# A minibinder against a bacterial carbonic anhydrase

The target was a bacterial carbonic anhydrase, an enzyme that interconverts carbon dioxide and bicarbonate. The site comprised one face of a helix, a neighbouring strand and the target's C-terminal tail. Nothing was measured at the bench: all structures and effects on binding were computed.

Target sequence: MSNLQTLINRNQDFKNQFGHSDLPILPKLRTVILTCADSRVDPAHIFDLGLGDSVVIRNTGGRVTQETIDEIASYAFMSAMMDKSKGVQEPFEVVILHHTQCGAERFANPELQKALKNKTGVDVASIAIHDHEESMAEDLNRLIDAKKELPDHIIVSGSIYDVKTGGVETTINPSTLEDLRRATPNE

Starting binder sequence: MTVAEAVMLLARYIEIEKREAKRKGLKHPDKRAIRREIRELGAKIPDPKRRRKFLRRGRKLLRAA

Computed backbone of the complex, before any changes:
């Protein structure tokens, strides 16, 4: 029996209890959570999300790439269009959630990078996690630098989930891209 | 200021110094300026254990620059 059948069987109780027929396309929280695809890291469990609460994007390492920037930009654009039609303006947020013991930490090994590139052509150097503070700083800077795609009003933050304790610690406090783009190290 | 915030700001400062060195035809950024920035950012981290962590990471980034 395939694992697909296991998933279908598990869905039966969900279907029988389902009461969310009228959820709107845009999430209740104007938030995109970017996190790792690791099976131990589920934002719905970690943050007690309901259906319709948030957009969730997952990739290896929870890293900012051009692909995730483009996806975030698309959601920010759709949210702005909805706000304009309603005559309001609501904040839009990107929450980056990394986690401890992430598989992307192994990609920091140069021998593994070389072997993977040689065998498959996949280059993982840009998503490797050498140090979580550095990786988070790189990801936030990638959002800051994406001036063409991401408007200034977007709020960004970074946090890390500890797979051993279940706790989330904020590593970069929420700030608008506007403030971060204006900041200098000497100020 | 958190360690990650300080690393974020330091990385941006290092890029400024790299661009300035390139404009001047120099092979390396002004490492004395970067070291000063590390000290200034570290002073904004109130917890001593976290500050020491940042200083170690800052020195690593300086050597790589």
């Amino acid at each position: 029996m395939s694992n697909l059948q296991t998933l279908i069987n598990r869905n039966q109780d969900f279907k029988n209890q389902f009461g969310h027929s009228d959820l709107p396309i845009l999430p209740k929280l104007r938030t995109v959570i970017l996190t790792c695809a690791d099976s131990r890291v589920d934002p719905a469990h970690i943050f007690d999300l309901g259906l319709g609460d948030s957009v969730v994007i997952r990739n290896t390492g929870g890293r900012v790439t051009q692909e995730t920037i483009d996806e975030i930009a698309s959601y920010a654009f759709m949210s702005a269009m909805m706000d304009k039609s309603k005559g309001v303006q609501e904040p839009f947020e990107v929450v980056i959630l990394h986690h401890t013991q992430c598989g992307a930490e192994r990609f920091a090994n140069p021998e593994l990078q070389k072997a993977l590139k040689n065998k498959t052509g996949v280059d993982v150097a840009s998503i490797a996690i050498h140090d979580h503070e550095e990786s988070m700083a790189e990801d936030l800077n990638r959002l800051i630098d994406a001036k063409k795609e991401l408007p200034d009003h977007i709020i960004v933050s970074g946090s890390i989930y500890d797979v051993k304790t279940g706790g989330v610690e904020t590593t970069i406090n929420p700030s608008t891209l506007e403030d971060l783009r204006r900041a200098t190290p000497n100020e | 200021m958190t360690v990650a915030e300080a690393v974020m700001l330091l990385a941006r400062y290092i890029e400024i110094e790299k661009r300035e060195a390139k404009r001047k035809g120099l092979k390396h950024p002004d490492k004395r300026a970067i070291r000063r920035e590390i000290r200034e950012l570290g002073a904004k981290i109130p917890d001593p254990k976290r500050r020491r962590k940042f200083l170690r990471r800052g020195r690593k980034l300086l050597r790589a620059a």

The binder had 65 residues, so every residue numbered above that belongs to the target. At the start, the binder's first helix lay along the target helix from E133 to D145, and its N-terminal end met the strand at T171 and I172. Its third helix reached D131, E133 and E169. Each round altered the best design so far, the incumbent, and was judged against it.

## The target helix and its flanks

In round 1, with R12N, the binder was predicted to hold the target far less firmly. R12, in the binder's first helix, had hydrogen-bonded to target N141, rested against N141 and I144, and formed a salt bridge with D145. The asparagine variant could not be placed reliably on the target. Its short, neutral side chain probably lacked both the reach and the charge for this role, and the starting design remained the incumbent.

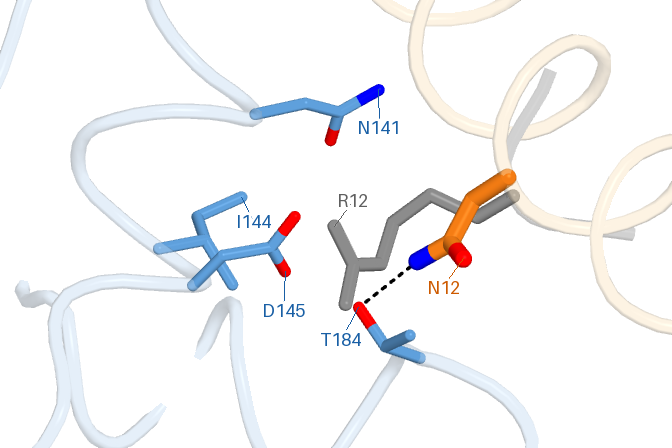
R12N beside target N141, I144, D145 and T184, with the old side chain in gray, the new one in orange and target residues in blue. Throughout, dashed lines are the polar contacts of just the one model drawn; only those that persist from model to model count as bonds in the text.

Introduced into the same helix in round 2, E15R improved the predicted affinity. The glutamate had made no lasting contact, whereas the arginine formed a salt bridge with target D145, and binder R12 gained one with E187. Reversing the charge plausibly turned an acid near other acids into a partner for them. E15R was carried forward.

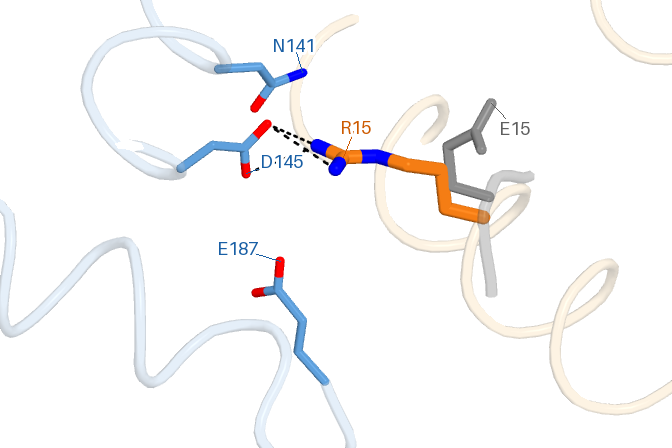
E15R with target N141, D145 and E187.

For the R57I variant of round 3, the computed strength of binding grew. R57, in the binder's third helix, had lain against target D131 and E134 and formed a salt bridge with D131. Isoleucine kept only the contact with E134. Meanwhile binder K60 gained a salt bridge to E134, and R12 lost its link to E187. A compact, uncharged neighbour may have let K60 approach its partner, although the contacts alone did not establish why the trade paid off. R57I joined the incumbent.

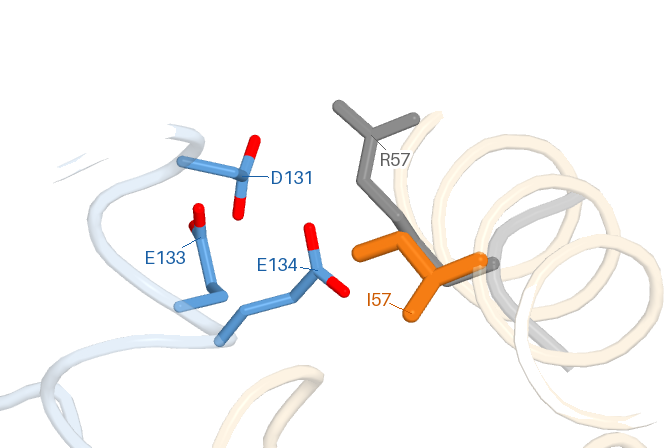
R57I with target D131, E133 and E134.

The R19L change in round 4 seemed to do nothing to predicted binding. R19, further along the binder's first helix, had only grazed N186 in the target's tail, and leucine found no regular partner. There was apparently little to lose or gain by this exchange, and R19 stayed.

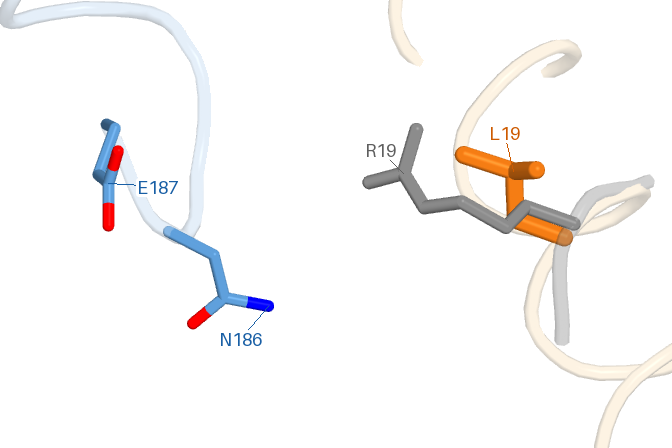
R19L near target N186 and E187.

Carrying R50E in round 5, the binder was expected to attach with about equal firmness. This third-helix arginine had formed a salt bridge with target E169, while the glutamate made no persistent contact. Binder K53 also lost its bridge to D131, and I57 its contact with E134. Exposed ion pairs often contribute little because water competes for both charges, which may explain part of the tolerance. The incumbent was unchanged.

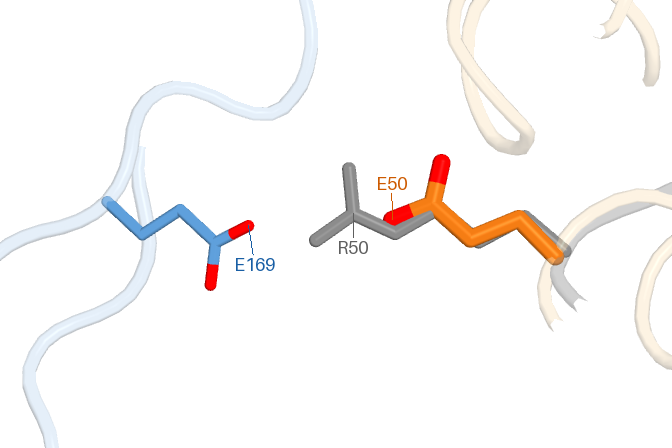
R50E with target E169.

With K53R in round 6, the modelled binder held the target about as firmly as before. The lysine, also in the third helix, had paired with target D131 and E133 and leaned on E133. Arginine retained both interactions with E133 but not the bridge to D131, again suggesting that this bridge was dispensable. K53 was retained.

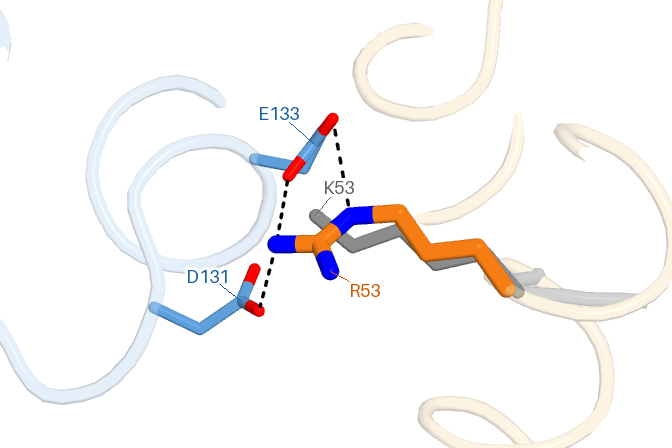
K53R with target D131 and E133.

## The target surface along the binder's first helix

Introduced together in round 7, A4V and I57T compromised the predicted affinity. Binder A4 had sat between the target's helix and strand, against E133, T171 and I172. Valine touched these and also M136 and A137, while threonine at position 57 still met E134. Elsewhere, binder M8 gained packing against N141 and K60 against E134, and K53 lost its packing against E133. The branched valine may have crowded its site, or the polar threonine may have suited its own less well. The loss could not be assigned to either, and neither was kept.

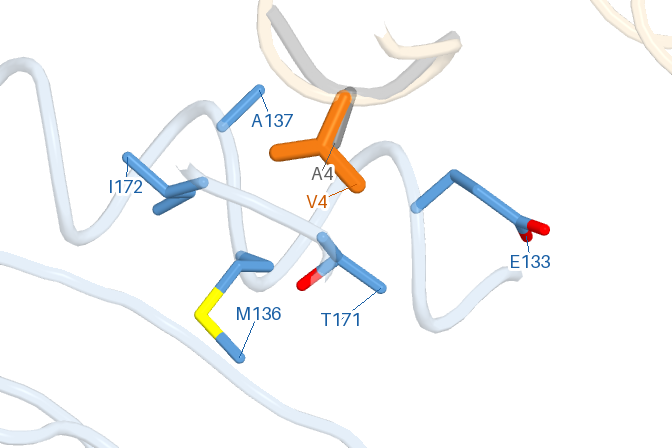
A4V among target E133, M136, A137, T171 and I172.

For the E5D variant of round 8, the computed strength of binding shrank sharply. Binder E5 had lain against target I172 and hydrogen-bonded to both the backbone and the side chain of N173. Aspartate merely brushed I172. Because the charge was the same, the likely cause was reach: a side chain shorter by one methylene no longer delivered its carboxylate to N173. E5 stayed.

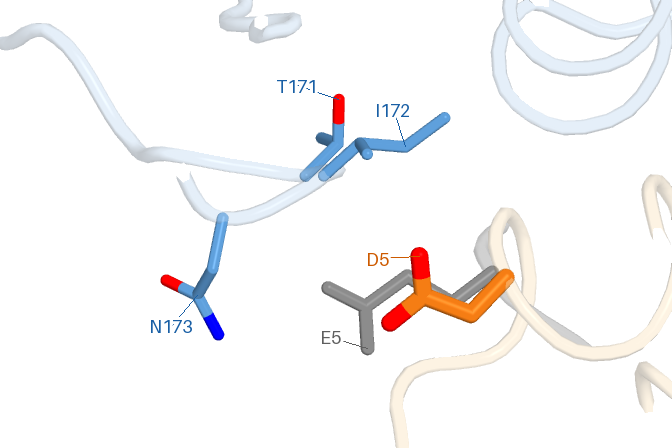
E5D with target T171, I172 and N173.

The paired V7I and I16Y changes of round 9 seemed to help predicted binding. Binder V7 had contacted target E134 and A137, and isoleucine extended that footprint to E133. Tyrosine at position 16 rested on target P185, as isoleucine had, and binder R50 gained a salt bridge with E133. Fuller packing along the helix could have contributed, as could the favorable fit of an aromatic ring against proline, but the two were not separated. Both substitutions entered the incumbent alongside E15R and R57I.

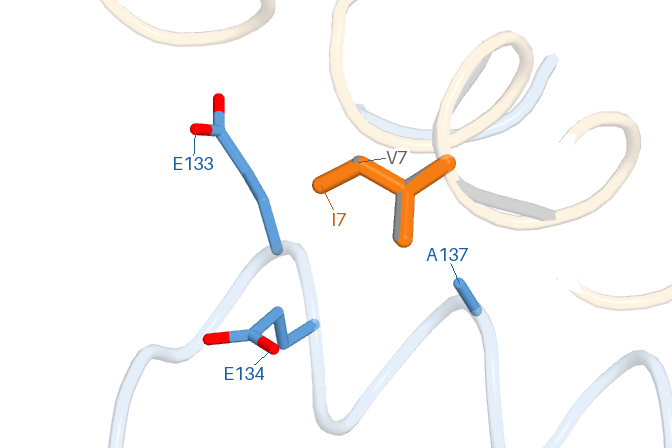
V7I against target E133, E134 and A137.

## The target strand and the binder's N-terminal end

Carrying E5K in round 10, the binder was expected to attach far less firmly. The glutamate's hydrogen bonds to target N173 disappeared, and lysine only skimmed I172 and S175. Binder R50 also lost its bridge to E133. Lysine has ample length, but its ammonium group cannot accept hydrogen bonds as a carboxylate does, so the position appeared to need the chemistry as well as the reach. The substitution was dropped.

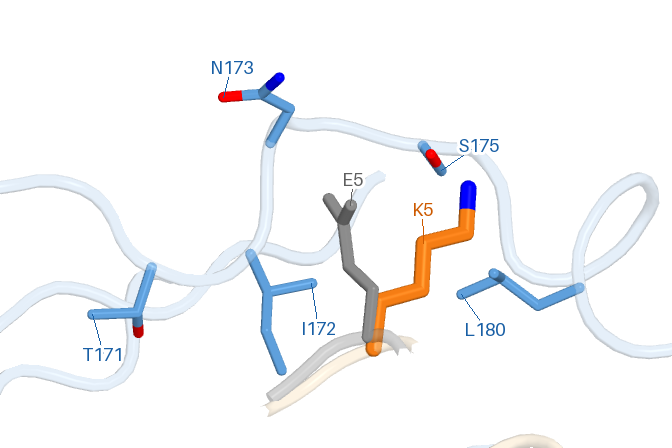
E5K near target T171, I172, N173, S175 and L180.

With T2Q in round 11, the binder was predicted to hold the target less firmly. T2, in the loop before the binder's first helix, had nestled against target T171 and hydrogen-bonded to its backbone. Glutamine still touched T171 but bonded to the backbone of T170 instead. The longer side chain may have cost more to immobilize without adding any packing in return. T2 was kept.

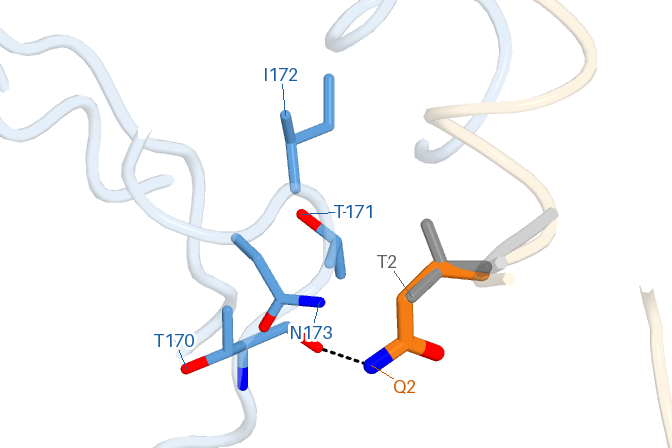
T2Q with target T170, T171, I172 and N173.

Introduced in round 12, A4W severely compromised the computed affinity. Tryptophan retained the alanine's contacts with target E133, T171 and I172 and added M136 and E169. However, binder M8 lost contact with I144, and the salt bridges from R50 to E133 and from K53 to D131 disappeared. These scattered losses suggested that the bulky ring had displaced the binder, gaining local contact at the expense of overall fit. The incumbent stood.

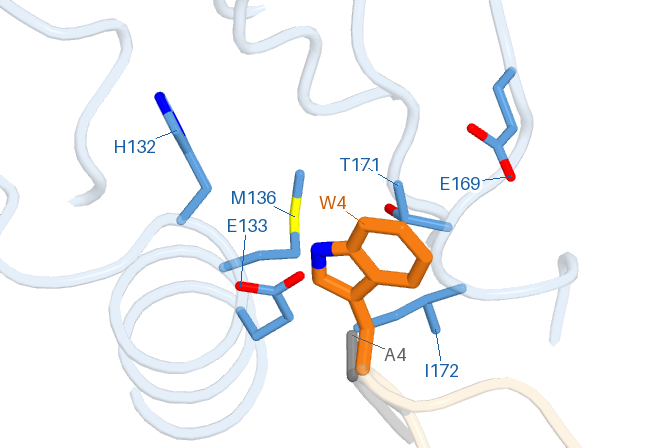
A4W among target H132, E133, M136, E169, T171 and I172.

For the T2K variant of round 13, the predicted strength of binding persisted at about the incumbent's level. Like glutamine, lysine moved the hydrogen bond from the backbone of target T171 to that of T170, so this shift alone could not explain the T2Q result. Lysine also lay against T170 and N173 in addition to T171, and the broader packing may have compensated for its flexibility. T2 remained in place.

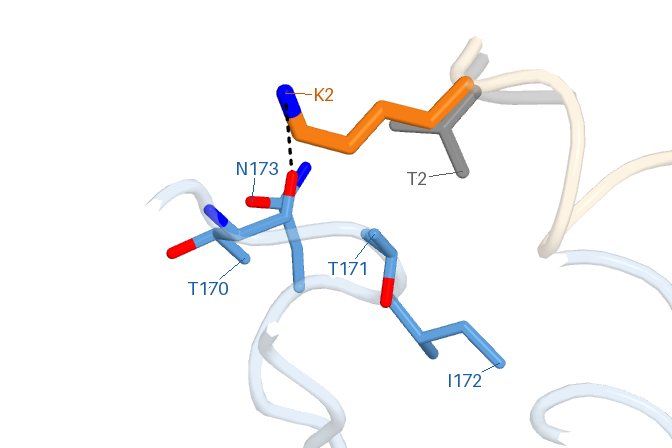
T2K with target T170, T171, I172 and N173.

The A4R change in round 14 seemed to hurt predicted binding badly. Alanine had fitted against target E133, T171 and I172, but with arginine no dependable arrangement of the complex emerged. Although the nearby E133 offered an opposite charge, the space was probably too tight for so long a side chain. A4 was retained.

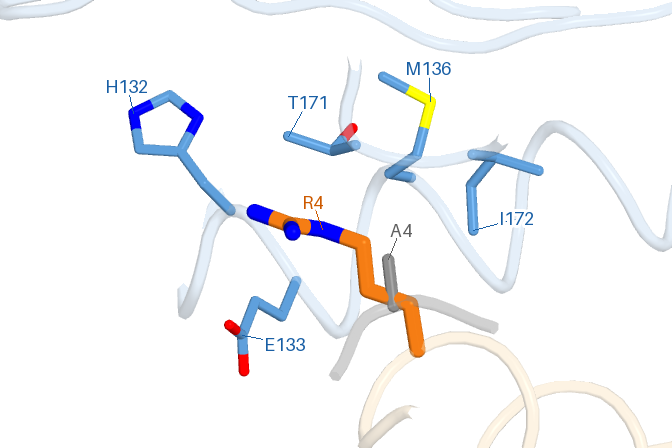
A4R near target H132, E133, M136, T171 and I172.

Carrying E5D and A11G in round 15, the binder was expected to attach much less firmly. Aspartate again lacked the glutamate's hydrogen bonds and made only glancing contact with target T171, I172 and N173. Binder A11 had lightly touched N141, while glycine had no stable partner. Glycine can loosen a helix, but E5D alone had caused a large predicted loss and could have accounted for this one. Neither substitution was adopted.

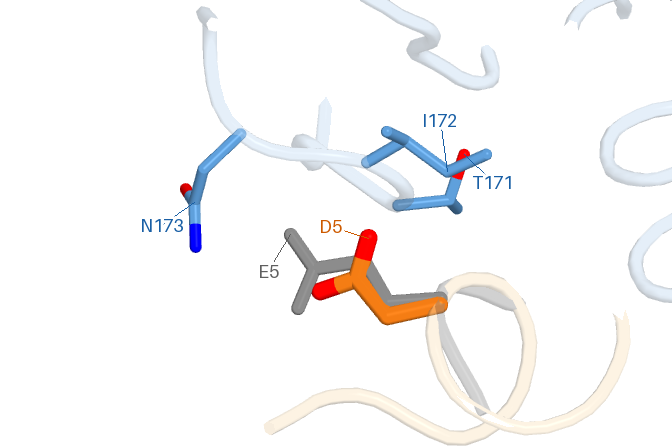
E5D, made together with A11G, beside target T171, I172 and N173.

With E5I in round 16, the modelled binder held the target far less firmly. Isoleucine offered no side-chain hydrogen bonds to target N173 and scarcely reached L140 and I172. Binder M8 gained packing against N141, but T2 and A4 lost theirs against T171, as did R12 against I144. A hydrophobic side chain apparently could not replace the polar anchor, which may also have helped to seat its neighbours. E5 stayed.

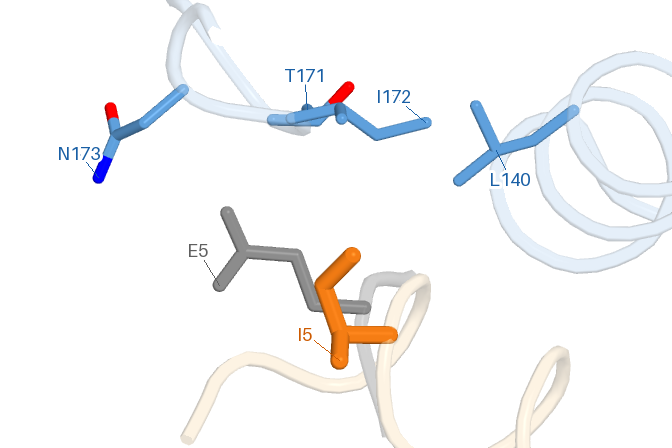
E5I near target L140, T171, I172 and N173.

Introduced in round 17, A4Q lowered the predicted affinity. Glutamine kept the alanine's target partners and added M136, while binder R50 lost its bridge to E133. The penalty was milder than with tryptophan or arginine, consistent with a less bulky side chain causing less crowding. The substitution was not kept.

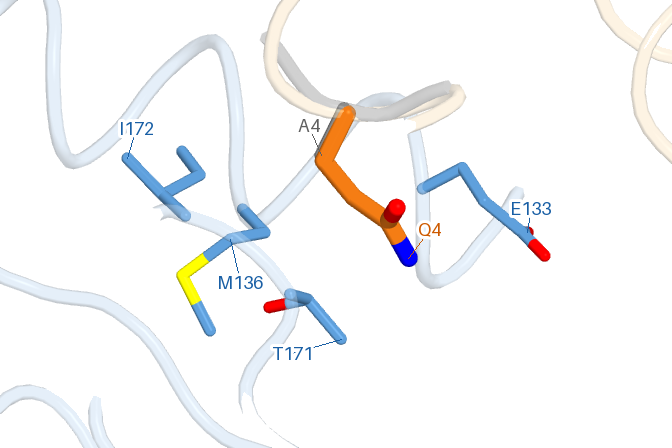
A4Q among target E133, M136, T171 and I172.

## The interface as a whole

The best design was the incumbent from round 9, carrying V7I, E15R, I16Y and R57I. It was predicted to bind far better than the starting design, and its interface was modelled with confidence.

Final binder sequence: MTVAEAIMLLARYIRYEKREAKRKGLKHPDKRAIRREIRELGAKIPDPKRRRKFLRIGRKLLRAA

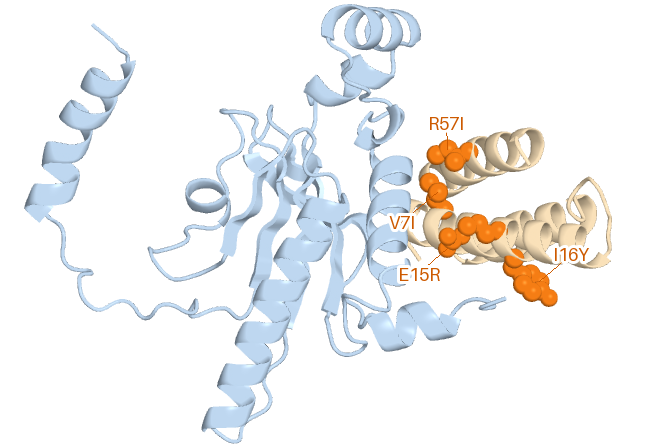
The final complex, with the target in pale blue, the binder in pale orange and the side chains that differ from the start as orange spheres.

The predictions favored an interface carried by the binder's first helix. Position 4 did best with a small alanine between the target's helix and strand. Position 5 needed glutamate, apparently for both its length and its hydrogen bonds to target N173. Arginine at position 12 engaged N141, I144 and D145, and another arginine at position 15 gave D145 a further partner. Hydrophobic I7 and M8 covered the target helix and Y16 met P185, although I7 and Y16 were assessed only as a pair and M8 was never varied.

Around this core, the predictions preferred isoleucine to arginine at binder position 57, accepted threonine or lysine at position 2, and were indifferent to the substitutions tried at 19, 50 and 53. They argued against glutamine at position 2, added bulk at position 4, a shorter, basic or hydrophobic replacement for E5, and the exchange of R12 for a short, neutral side chain.